Biochemist: The target is the ribonuclease P protein component from Planctomycetota: MPSSRFTFGAEDRLKGRTAFSEVHAGRTRRESGPLLLYALPNGLDRLRLGLSVGRRCGNAVRRNRLKRLLRETFRLNRGSWPVGYDLLVVVRPHEELSLAAYATHLESAIQRLDETWRKRSRKPTTPPTDDPSPPAA

The starting minibinder is: SEEALEKMSDEELERYAERMLRIIFKMGGLGSPVLPNLQEQAKILKDLLEEAIEYPEQYSPKYLRAAIRAYRRMIRELERQIAEKEAEEAQ

Here is the predicted structure of the unmutated complex.
């Protein structure tokens, strides 16, 4: 009689991926208006900006205008925002906002992300994700 | 720290830049209901590459060169994975 000690079941599909990734995604991602922001601590005394303006936001002329508005918003306001993060800003389709409105959205998301990362650093458990180690010698 | 980054070799700095991006994608992609699937990850990286070229002043020149190399390598790898996946689906 052949043994069937091993079968594929729900346990084989049980990975910590969803629970672990959702916790980390919720801690490093925030939405505000048309902006989806990710932040990763960078160990510097400044912010760095990465922009992704999707094709659904418009043609090339419109996307370049959105990039310019967001770069200007960032430049004008970053002096008053928490520092030490690399930011990825993904722009979703929307009607163009004022510089002040974009600044409000960026500030709201950045401050919430900063609060999340500061709480994480209060009780570090394993190497922080905010400072990838230099290669060992 | 910026001092530590300035002491890195070009290859070490390239791996550093690549690691930072992989962390962001892991945190925001694979376990989230709103995935950046492989195509979306590649699109975001291409946008970031374009942004680094068009708005370089937020980076030191040394870091900028390393980041651009890292972005290009990651884009090539993602495009290879996408092509491989599409070939498998055509079977």
């Amino acid at each position: 009689m052949p043994s069937s000690r091993f079968t594929f079941g729900a346990e084989d599909r049980l990975k910590g991926r969803t629970a672990f990734s959702e916790v980390h995604a919720g801690r490093t991602r925030r939405e505000s208006g048309p902006l989806l922001l990710y932040a990763l601590p960078n160990g510097l005394d400044r912010l760095r900006l990465g922009l992704s303006v999707g094709r659904r936001c418009g043609n090339a002329v419109r996307r370049n205008r959105l990039k310019r508005l967001l770069r200007e918003t960032f430049r004008l306001n970053r002096g008053s925002w928490p520092v030490g993060y690399d930011l990825l800003v993904v722009v979703r389709p929307h009607e163009e906002l004022s510089l002040a409105a974009y600044a409000t959205h960026l500030e709201s998301a950045i401050q919430r992300l900063d609060e999340t990362w500061r709480k994480r650093s209060r009780k570090p458990t394993t190497p922080p994700t905010d400072d990838p180690s230099p290669p060992a010698a | 720290s910026e001092e530590a980054l300035e002491k890195m070799s070009d290859e070490e700095l390239e791996r550093y830049a690549e690691r930072m991006l992989r962390i962001i994608f892991k945190m925001g992609g694979l376990g989230s209901p709103v995935l950046p699937n492989l195509q979306e990850q590649a699109k975001i990286l291409k946008d970031l590459l374009e942004e680094a070229i068009e708005y370089p002043e937020q980076y030191s020149p040394k870091y900028l060169r390393a980041a651009i190399r890292a972005y290009r390598r990651m884009i090539r790898e993602l495009e290879r994975q996408i092509a491989e996946k599409e070939a498998e689906e055509a079977q």

Structural biologist: Every structure and every change in binding described here is a prediction, not a measurement.

Biochemist: What do the binder mutations Ile23Gln and Glu50Trp do in the first round?

Structural biologist: They are predicted to impair binding. Ile23 rests on target Leu40, and Glu50 forms a salt bridge with target Lys67. The pair gives up a hydrophobic side chain and a matched charge, but the variant has no reliable pose to show which matters. The start remains the running best.

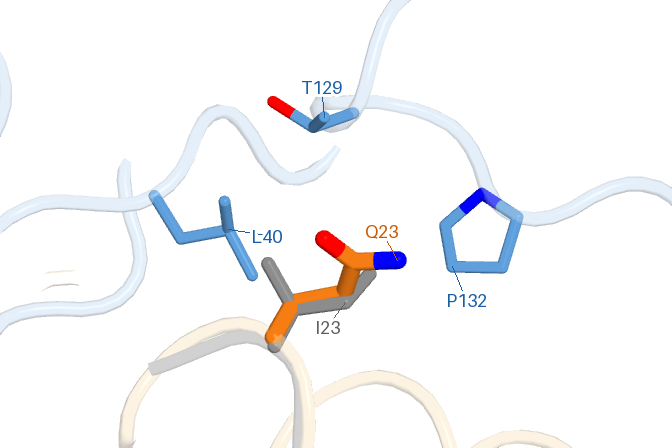
Ile23Gln on the earlier pose, with the old side chain gray, the new one orange, and target Leu40, Thr129 and Pro132 blue. Only one of the repeated predictions is pictured each time, with dashes for its possible hydrogen bonds; the text follows the consensus of the predictions, so the two can differ.

Biochemist: What about Lys26Ala with Tyr63Glu?

Structural biologist: Predicted affinity is essentially unchanged, so neither is kept. Position 26 hardly engages the target either way. In helix 4, Tyr63 lies against target Arg48, whereas Glu63 forms salt bridges with target Arg46 and Arg48. However, the pose shifts and binder Glu2 leaves target Leu44, perhaps offsetting that gain.

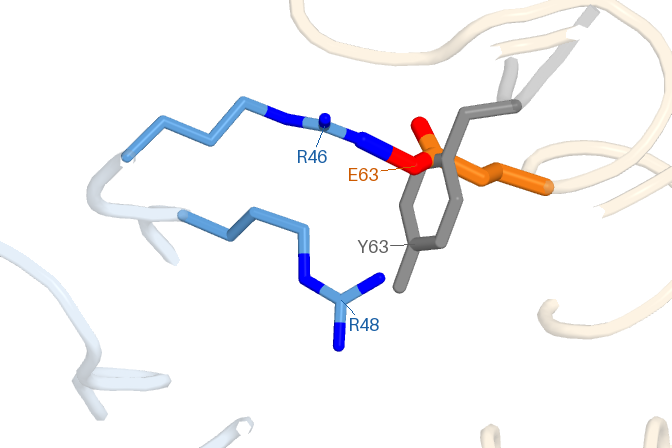
Tyr63Glu beside target Arg46 and Arg48.

Biochemist: And Met8Tyr with Leu48His?

Structural biologist: That variant is inferior by the score and cannot be placed confidently. The binder's loop residue Met8 touches target Pro134, while its Leu48, in helix 3, sits on target Gly50 and Leu88. Polar histidine may suit that nonpolar patch poorly, though the bulkier tyrosine could also be responsible.

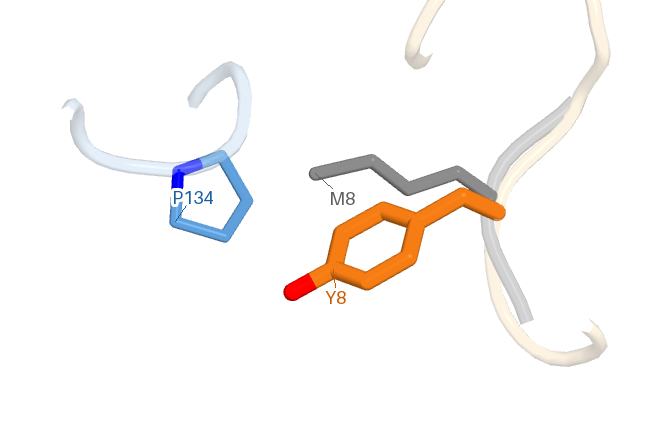
Met8Tyr on the earlier pose, with target Pro134.

Biochemist: How does Gln58Asp fare alone?

Structural biologist: Predicted affinity decreases. From a binder loop, Gln58 lies against target Arg48 and Leu49 and hydrogen-bonds to the Leu49 backbone. The variant's pose is uncertain, but aspartate is shorter and lacks a side-chain hydrogen-bond donor, so it plausibly cannot keep that bond.

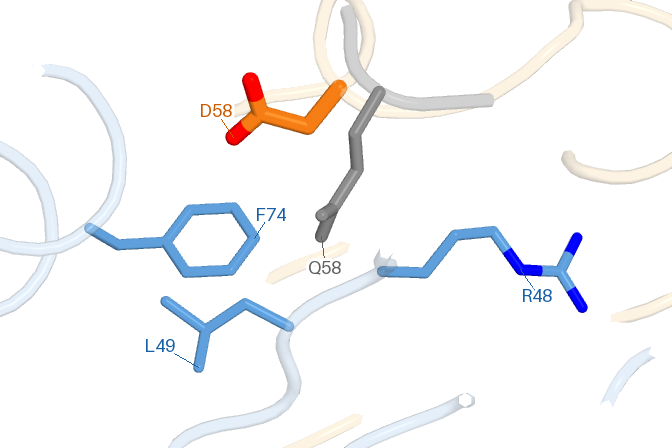
Gln58Asp on the earlier pose, with target Arg48, Leu49 and Phe74.

Biochemist: What happens with Met20Arg and Lys43Gln?

Structural biologist: They are expected to enhance affinity greatly, and both enter the running best. Met20, in helix 2, touches target Leu40 and Pro132. Arg20 lies along target Leu40 and Asn42, hydrogen-bonds to the backbone of Leu40 and Pro41, and pairs with Asp86, although the target's like-charged Arg48 is close. Lys43 only grazes the target, and Gln43 makes no lasting contact. The pose shifts, bringing binder Ile24 and Gly28 to target Ala39. Arginine's polar network is an attractive explanation, but this round cannot separate the mutations.

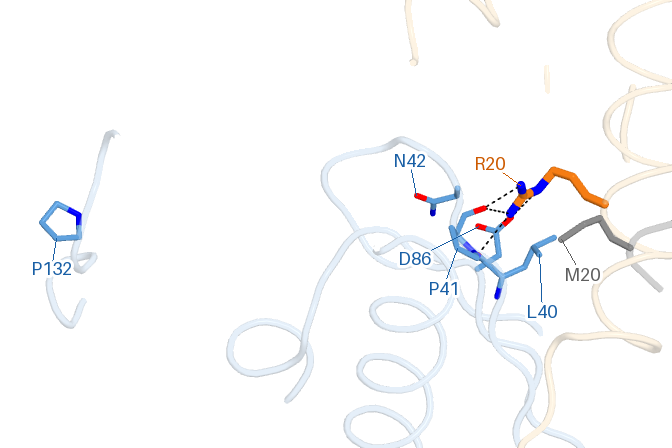
Met20Arg among target Leu40, Pro41, Asn42, Asp86 and Pro132.

Biochemist: What do Glu51Ile and Glu88Thr do?

Structural biologist: Predicted affinity decreases sharply, and no dependable pose emerges. Binder Glu51 touches target Leu51 and forms a salt bridge with target Arg71, while binder Glu88 has no steady partner. Losing the charge at 51 therefore seems the likelier cause.

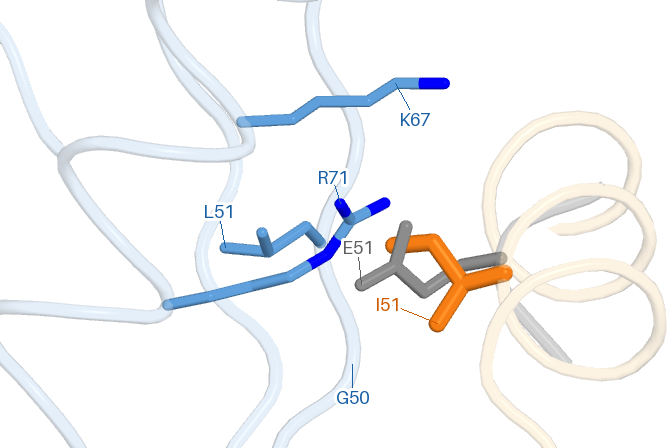
Glu51Ile on the earlier pose, with target Gly50, Leu51, Lys67 and Arg71.

Biochemist: And Glu51Asp together with Gln58Trp?

Structural biologist: The pair is far inferior by the score. Asp51 keeps the salt bridge to target Arg71, but Trp58 abandons glutamine's hydrogen bond to target Leu49 and settles against Arg71, Phe74 and Arg78. The binder shifts and loses its contacts with target Ala39. Either the shorter acid or the large ring could be displacing it.

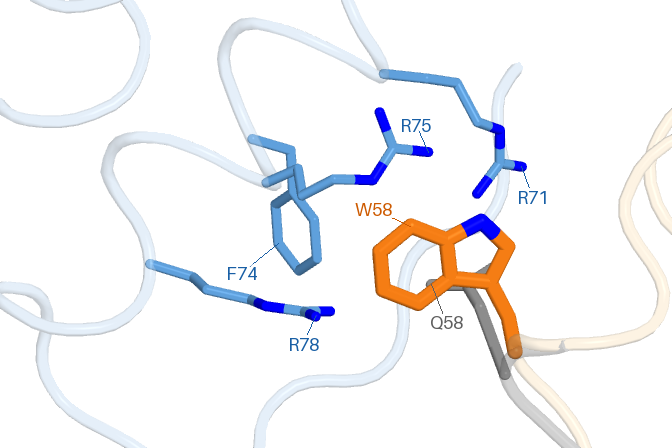
Gln58Trp with target Arg71, Phe74 and Arg78, the old binder overlaid on the new pose.

Biochemist: What does Tyr16Trp do?

Structural biologist: It is expected to reduce affinity greatly. Both rings, in helix 2, merely brush target Asn42, so local contacts don't explain it. The pose shifts and the binder loses hydrogen bonds to target Ala39 and Arg120, suggesting an indirect cost of the larger ring.

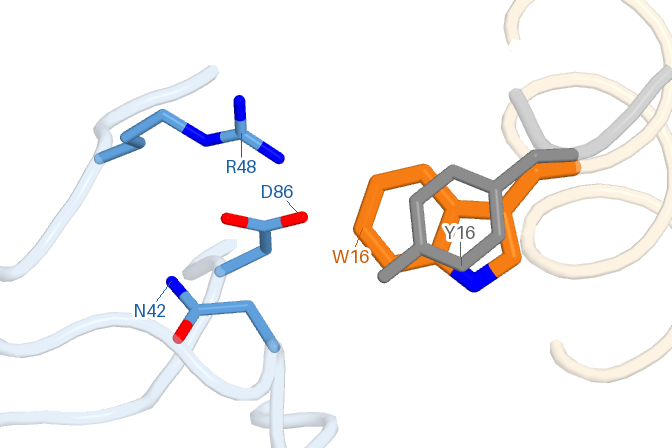
Tyr16Trp with target Asn42, Arg48 and Asp86, the old binder overlaid on the new pose.

Biochemist: How about Arg20Leu?

Structural biologist: It is predicted to impair binding severely. In a different pose, leucine nestles against target Tyr38, Ala39 and Leu40, but it cannot supply arginine's hydrogen bonds or its salt bridge to target Asp86. Hydrophobic contact alone appears a poor substitute here.

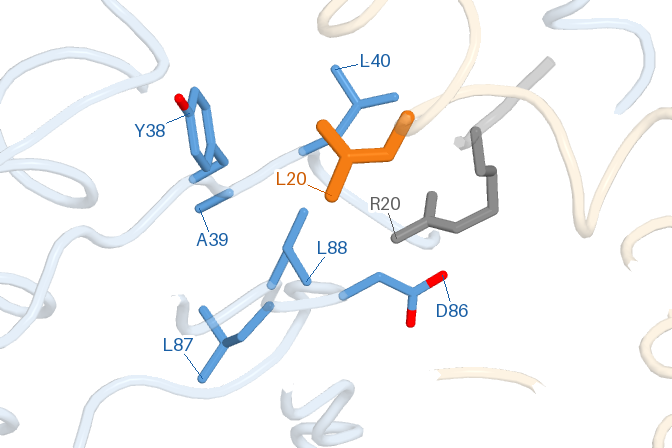
Arg20Leu with target Tyr38, Ala39, Leu40 and Asp86, the old binder overlaid on the new pose.

Biochemist: And Arg20Glu with Glu88Val?

Structural biologist: Predicted affinity decreases steeply, leaving no trustworthy pose. Binder Glu88 has no steady contact to lose, whereas Glu20 would put a negative charge where arginine pairs with target Asp86. Repulsion is a reasonable inference. The running best keeps Arg20.

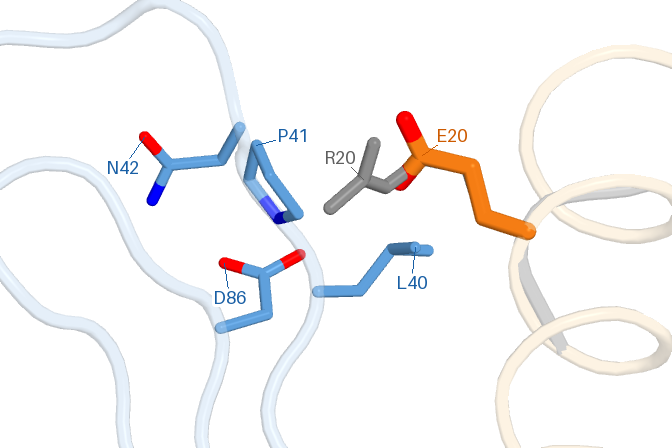
Arg20Glu on the earlier pose, with target Leu40, Pro41, Asn42 and Asp86.

Biochemist: What comes of Ile24Ala and Gly28Leu, both in helix 2?

Structural biologist: The variant is about level by the score and is set aside. Gly28's backbone bond to target Ala39 gives way to one from Leu28 to target Arg29, and leucine also reaches target Leu36 and Tyr38. Meanwhile, Ile24 covers target Tyr38, Ala39 and Leu40, but alanine retains only Tyr38. Gains and losses may cancel in the shifted pose.

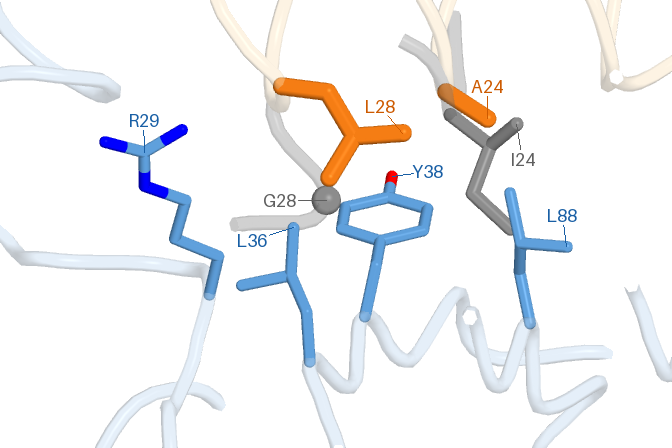
Gly28Leu and Ile24Ala with target Arg29, Leu36, Tyr38 and Leu88, the old binder overlaid on the new pose.

Biochemist: And Gly28Leu paired with Met27Gly?

Structural biologist: Predicted affinity increases, and both join the running best. Met27 leans on target Trp117 and Arg120, whereas Gly27 only skims the target around Thr28. Leu28 again trades the Ala39 bond for one to target Arg29, and fits against target Leu36, Tyr38 and Leu88. As the pose shifts, binder Ile24 also reaches Leu88. Leu28 and Ile24 may work as one hydrophobic patch, though removing methionine could contribute too.

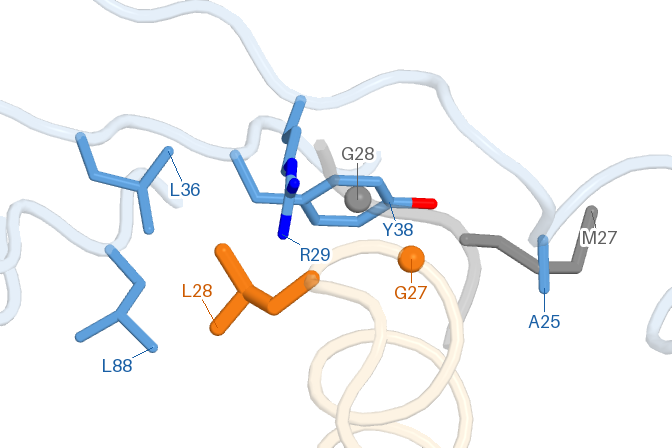
Gly28Leu and Met27Gly with target Ala25, Arg29, Leu36, Tyr38 and Leu88, the old binder overlaid on the new pose.

Biochemist: What about Gly27Trp and Asp47Trp?

Structural biologist: Together they are expected to reduce affinity markedly, and the pose becomes uncertain. Gly27 lightly touches the target, and Asp47, in helix 3, hydrogen-bonds to target Ser52 and the Val53 backbone. Tryptophan cannot accept hydrogen bonds as aspartate does, and either ring might crowd the interface.

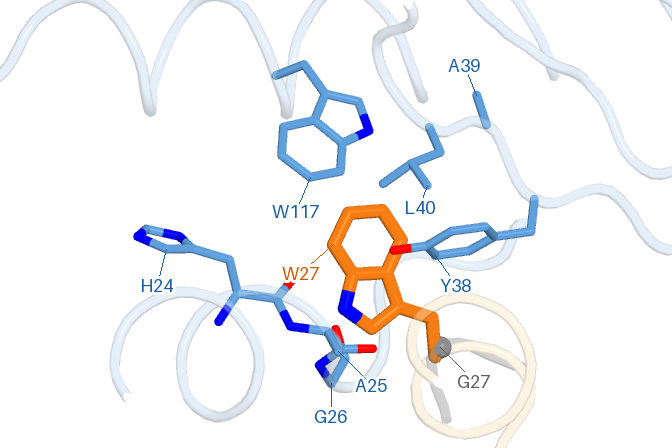
Gly27Trp on the earlier pose, with target residues including Ala25, Tyr38 and Trp117.

Biochemist: How do Ile24Phe and Glu51Thr compare with the running best?

Structural biologist: Predicted affinity holds roughly steady, and neither is adopted. Phe24 keeps isoleucine's target partners, Tyr38, Leu40 and Leu88, and adds Asp86. Thr51 replaces the salt bridge to target Arg71 with a hydrogen bond, so a polar contact may suffice there, unless phenylalanine masks a loss. The shifted pose also costs binder Leu28 its hold on target Arg29 and Leu36.

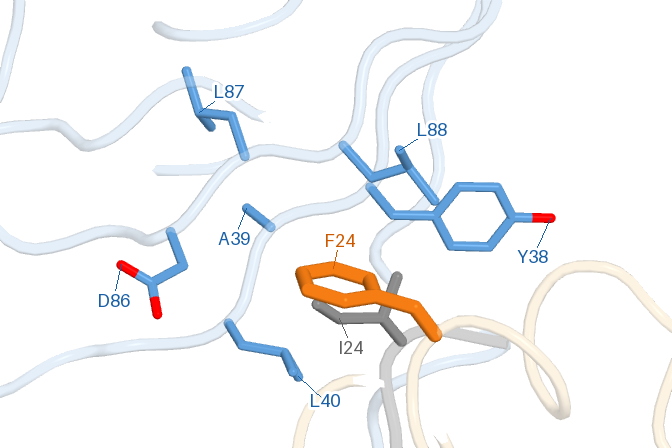
Ile24Phe among target Tyr38, Leu40, Asp86 and Leu88.

Biochemist: And Ser1Leu with Tyr63Met?

Structural biologist: They are comparable by the score, so the running best stands. Ser1 touches target Ala137, while Leu1, in a shifted pose, meets target Leu14, Arg17 and Gly43. Methionine, like tyrosine, scarcely reaches target Arg48. The new contacts at the binder's tip bring no evident benefit.

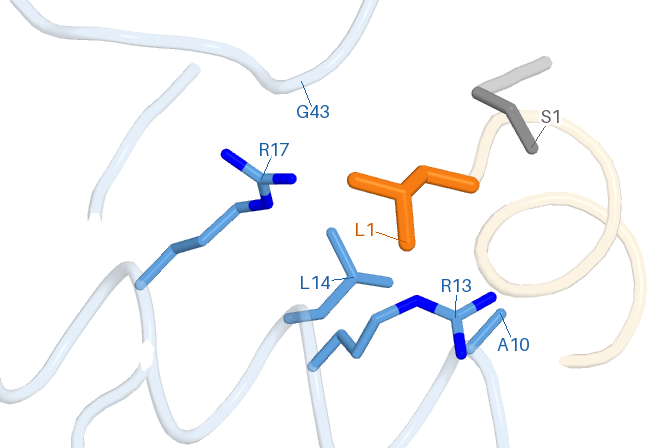
Ser1Leu with target Leu14, Arg17 and Gly43, the old binder overlaid on the new pose.

Biochemist: What does Arg19Val do?

Structural biologist: It is predicted to leave binding much the same and is not kept. Arg19, in helix 2, only grazes target Phe8, and valine finds no stable partner, so there seems little to lose or gain.

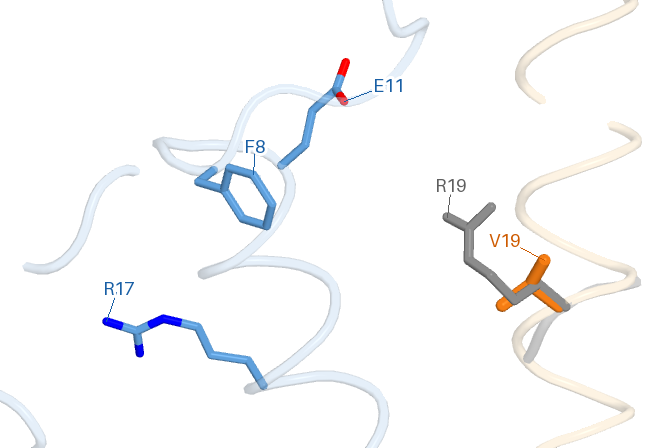
Arg19Val with target Phe8, Glu11 and Arg17.

Biochemist: And Arg19Glu with Arg20Pro?

Structural biologist: That combination is predicted to impair binding badly. Glu19 makes no lasting contact. Pro20 still touches target Leu40 but loses arginine's hydrogen bonds and salt bridge. Proline may also distort helix 2, consistent with binder Ile23 leaving target Leu40 and binder Leu28 losing its bond to target Arg29.

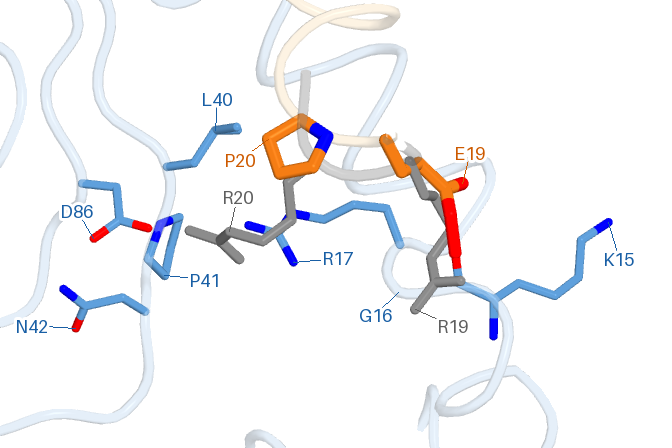
Arg20Pro and Arg19Glu with target Arg17, Leu40, Pro41, Asn42 and Asp86.

Biochemist: What about Tyr63Glu by itself?

Structural biologist: It is superior by the score and joins the running best. Where tyrosine just brushes target Arg48, glutamate forms a salt bridge. Binder Arg20 also no longer sits close to that like charge, and binder Glu51 regains contact with target Leu51. The same mutation brings no net gain in round two, where Lys26Ala accompanies it and Arg20 is absent, so its value may depend on its surroundings.

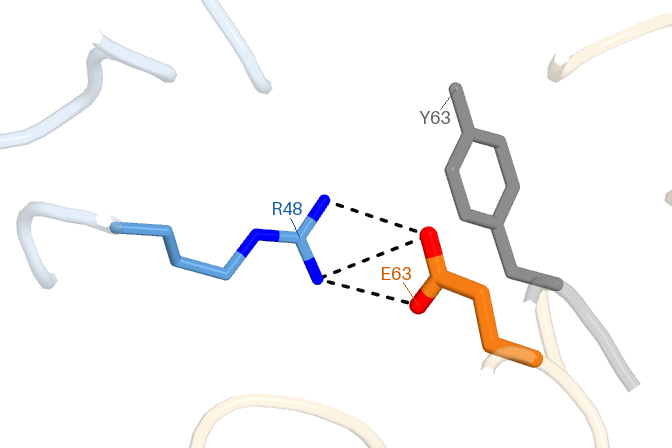
Tyr63Glu beside target Arg48.

Biochemist: How do Phe25Met and Lys26Glu fare?

Structural biologist: Predicted affinity hardly moves, and neither is retained. In helix 2, position 25 has no steady contact either way, and position 26 swaps faint contacts with target Glu22, Gly26 and Arg27 for faint ones with Ser21 and Ala25. Both seem peripheral.

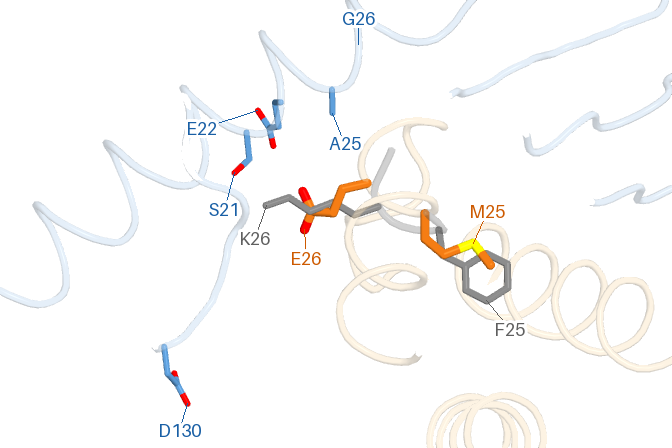
Lys26Glu and Phe25Met with target Ser21, Glu22, Ala25 and Gly26.

Biochemist: Which design is best overall?

Structural biologist: The one carrying Met20Arg, Met27Gly, Gly28Leu, Lys43Gln and Tyr63Glu, which is far superior to the start by the score and has a confidently predicted interface: SEEALEKMSDEELERYAERRLRIIFKGLGLGSPVLPNLQEQAQILKDLLEEAIEYPEQYSPKELRAAIRAYRRMIRELERQIAEKEAEEAQ

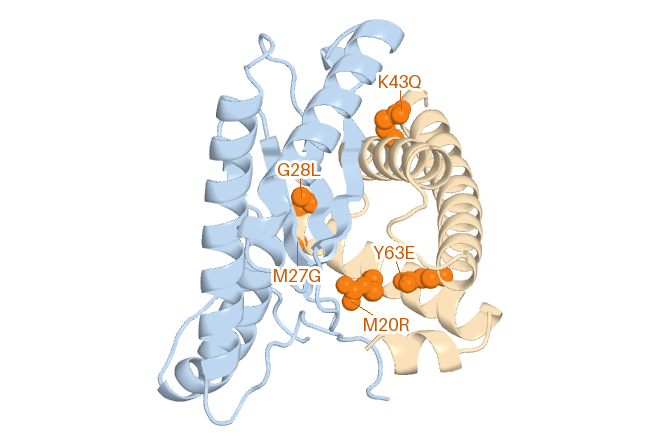
The final complex, with the target pale blue, the binder pale orange and side chains that differ from the start as orange spheres.

Biochemist: So what does this target want from a binder?

Structural biologist: The predictions favor a hydrophobic center on the target's strands. Binder Ile23, Ile24, Leu28, Ile44 and Leu48 together cover target Leu36, Tyr38, Leu40, Leu88 and Val90. Beside them, position 20 does best with arginine, which reaches both the target's backbone and its Asp86.

Around that center, they favor acids facing basic residues: binder Glu50 at target Lys67, Glu51 and Glu54 at target Arg71, and Glu63 at target Arg48. Binder Asp47 and Gln58 add hydrogen bonds to target Ser52 and Leu49, respectively.

They argue against leucine at binder position 20, aspartate at 58 and tryptophan at 16. Less certainly, since these come in paired mutations, they disfavor glutamate or proline at 20, polar residues at 23 and 48, isoleucine at 51, and tryptophan at 27, 47, 50 or 58.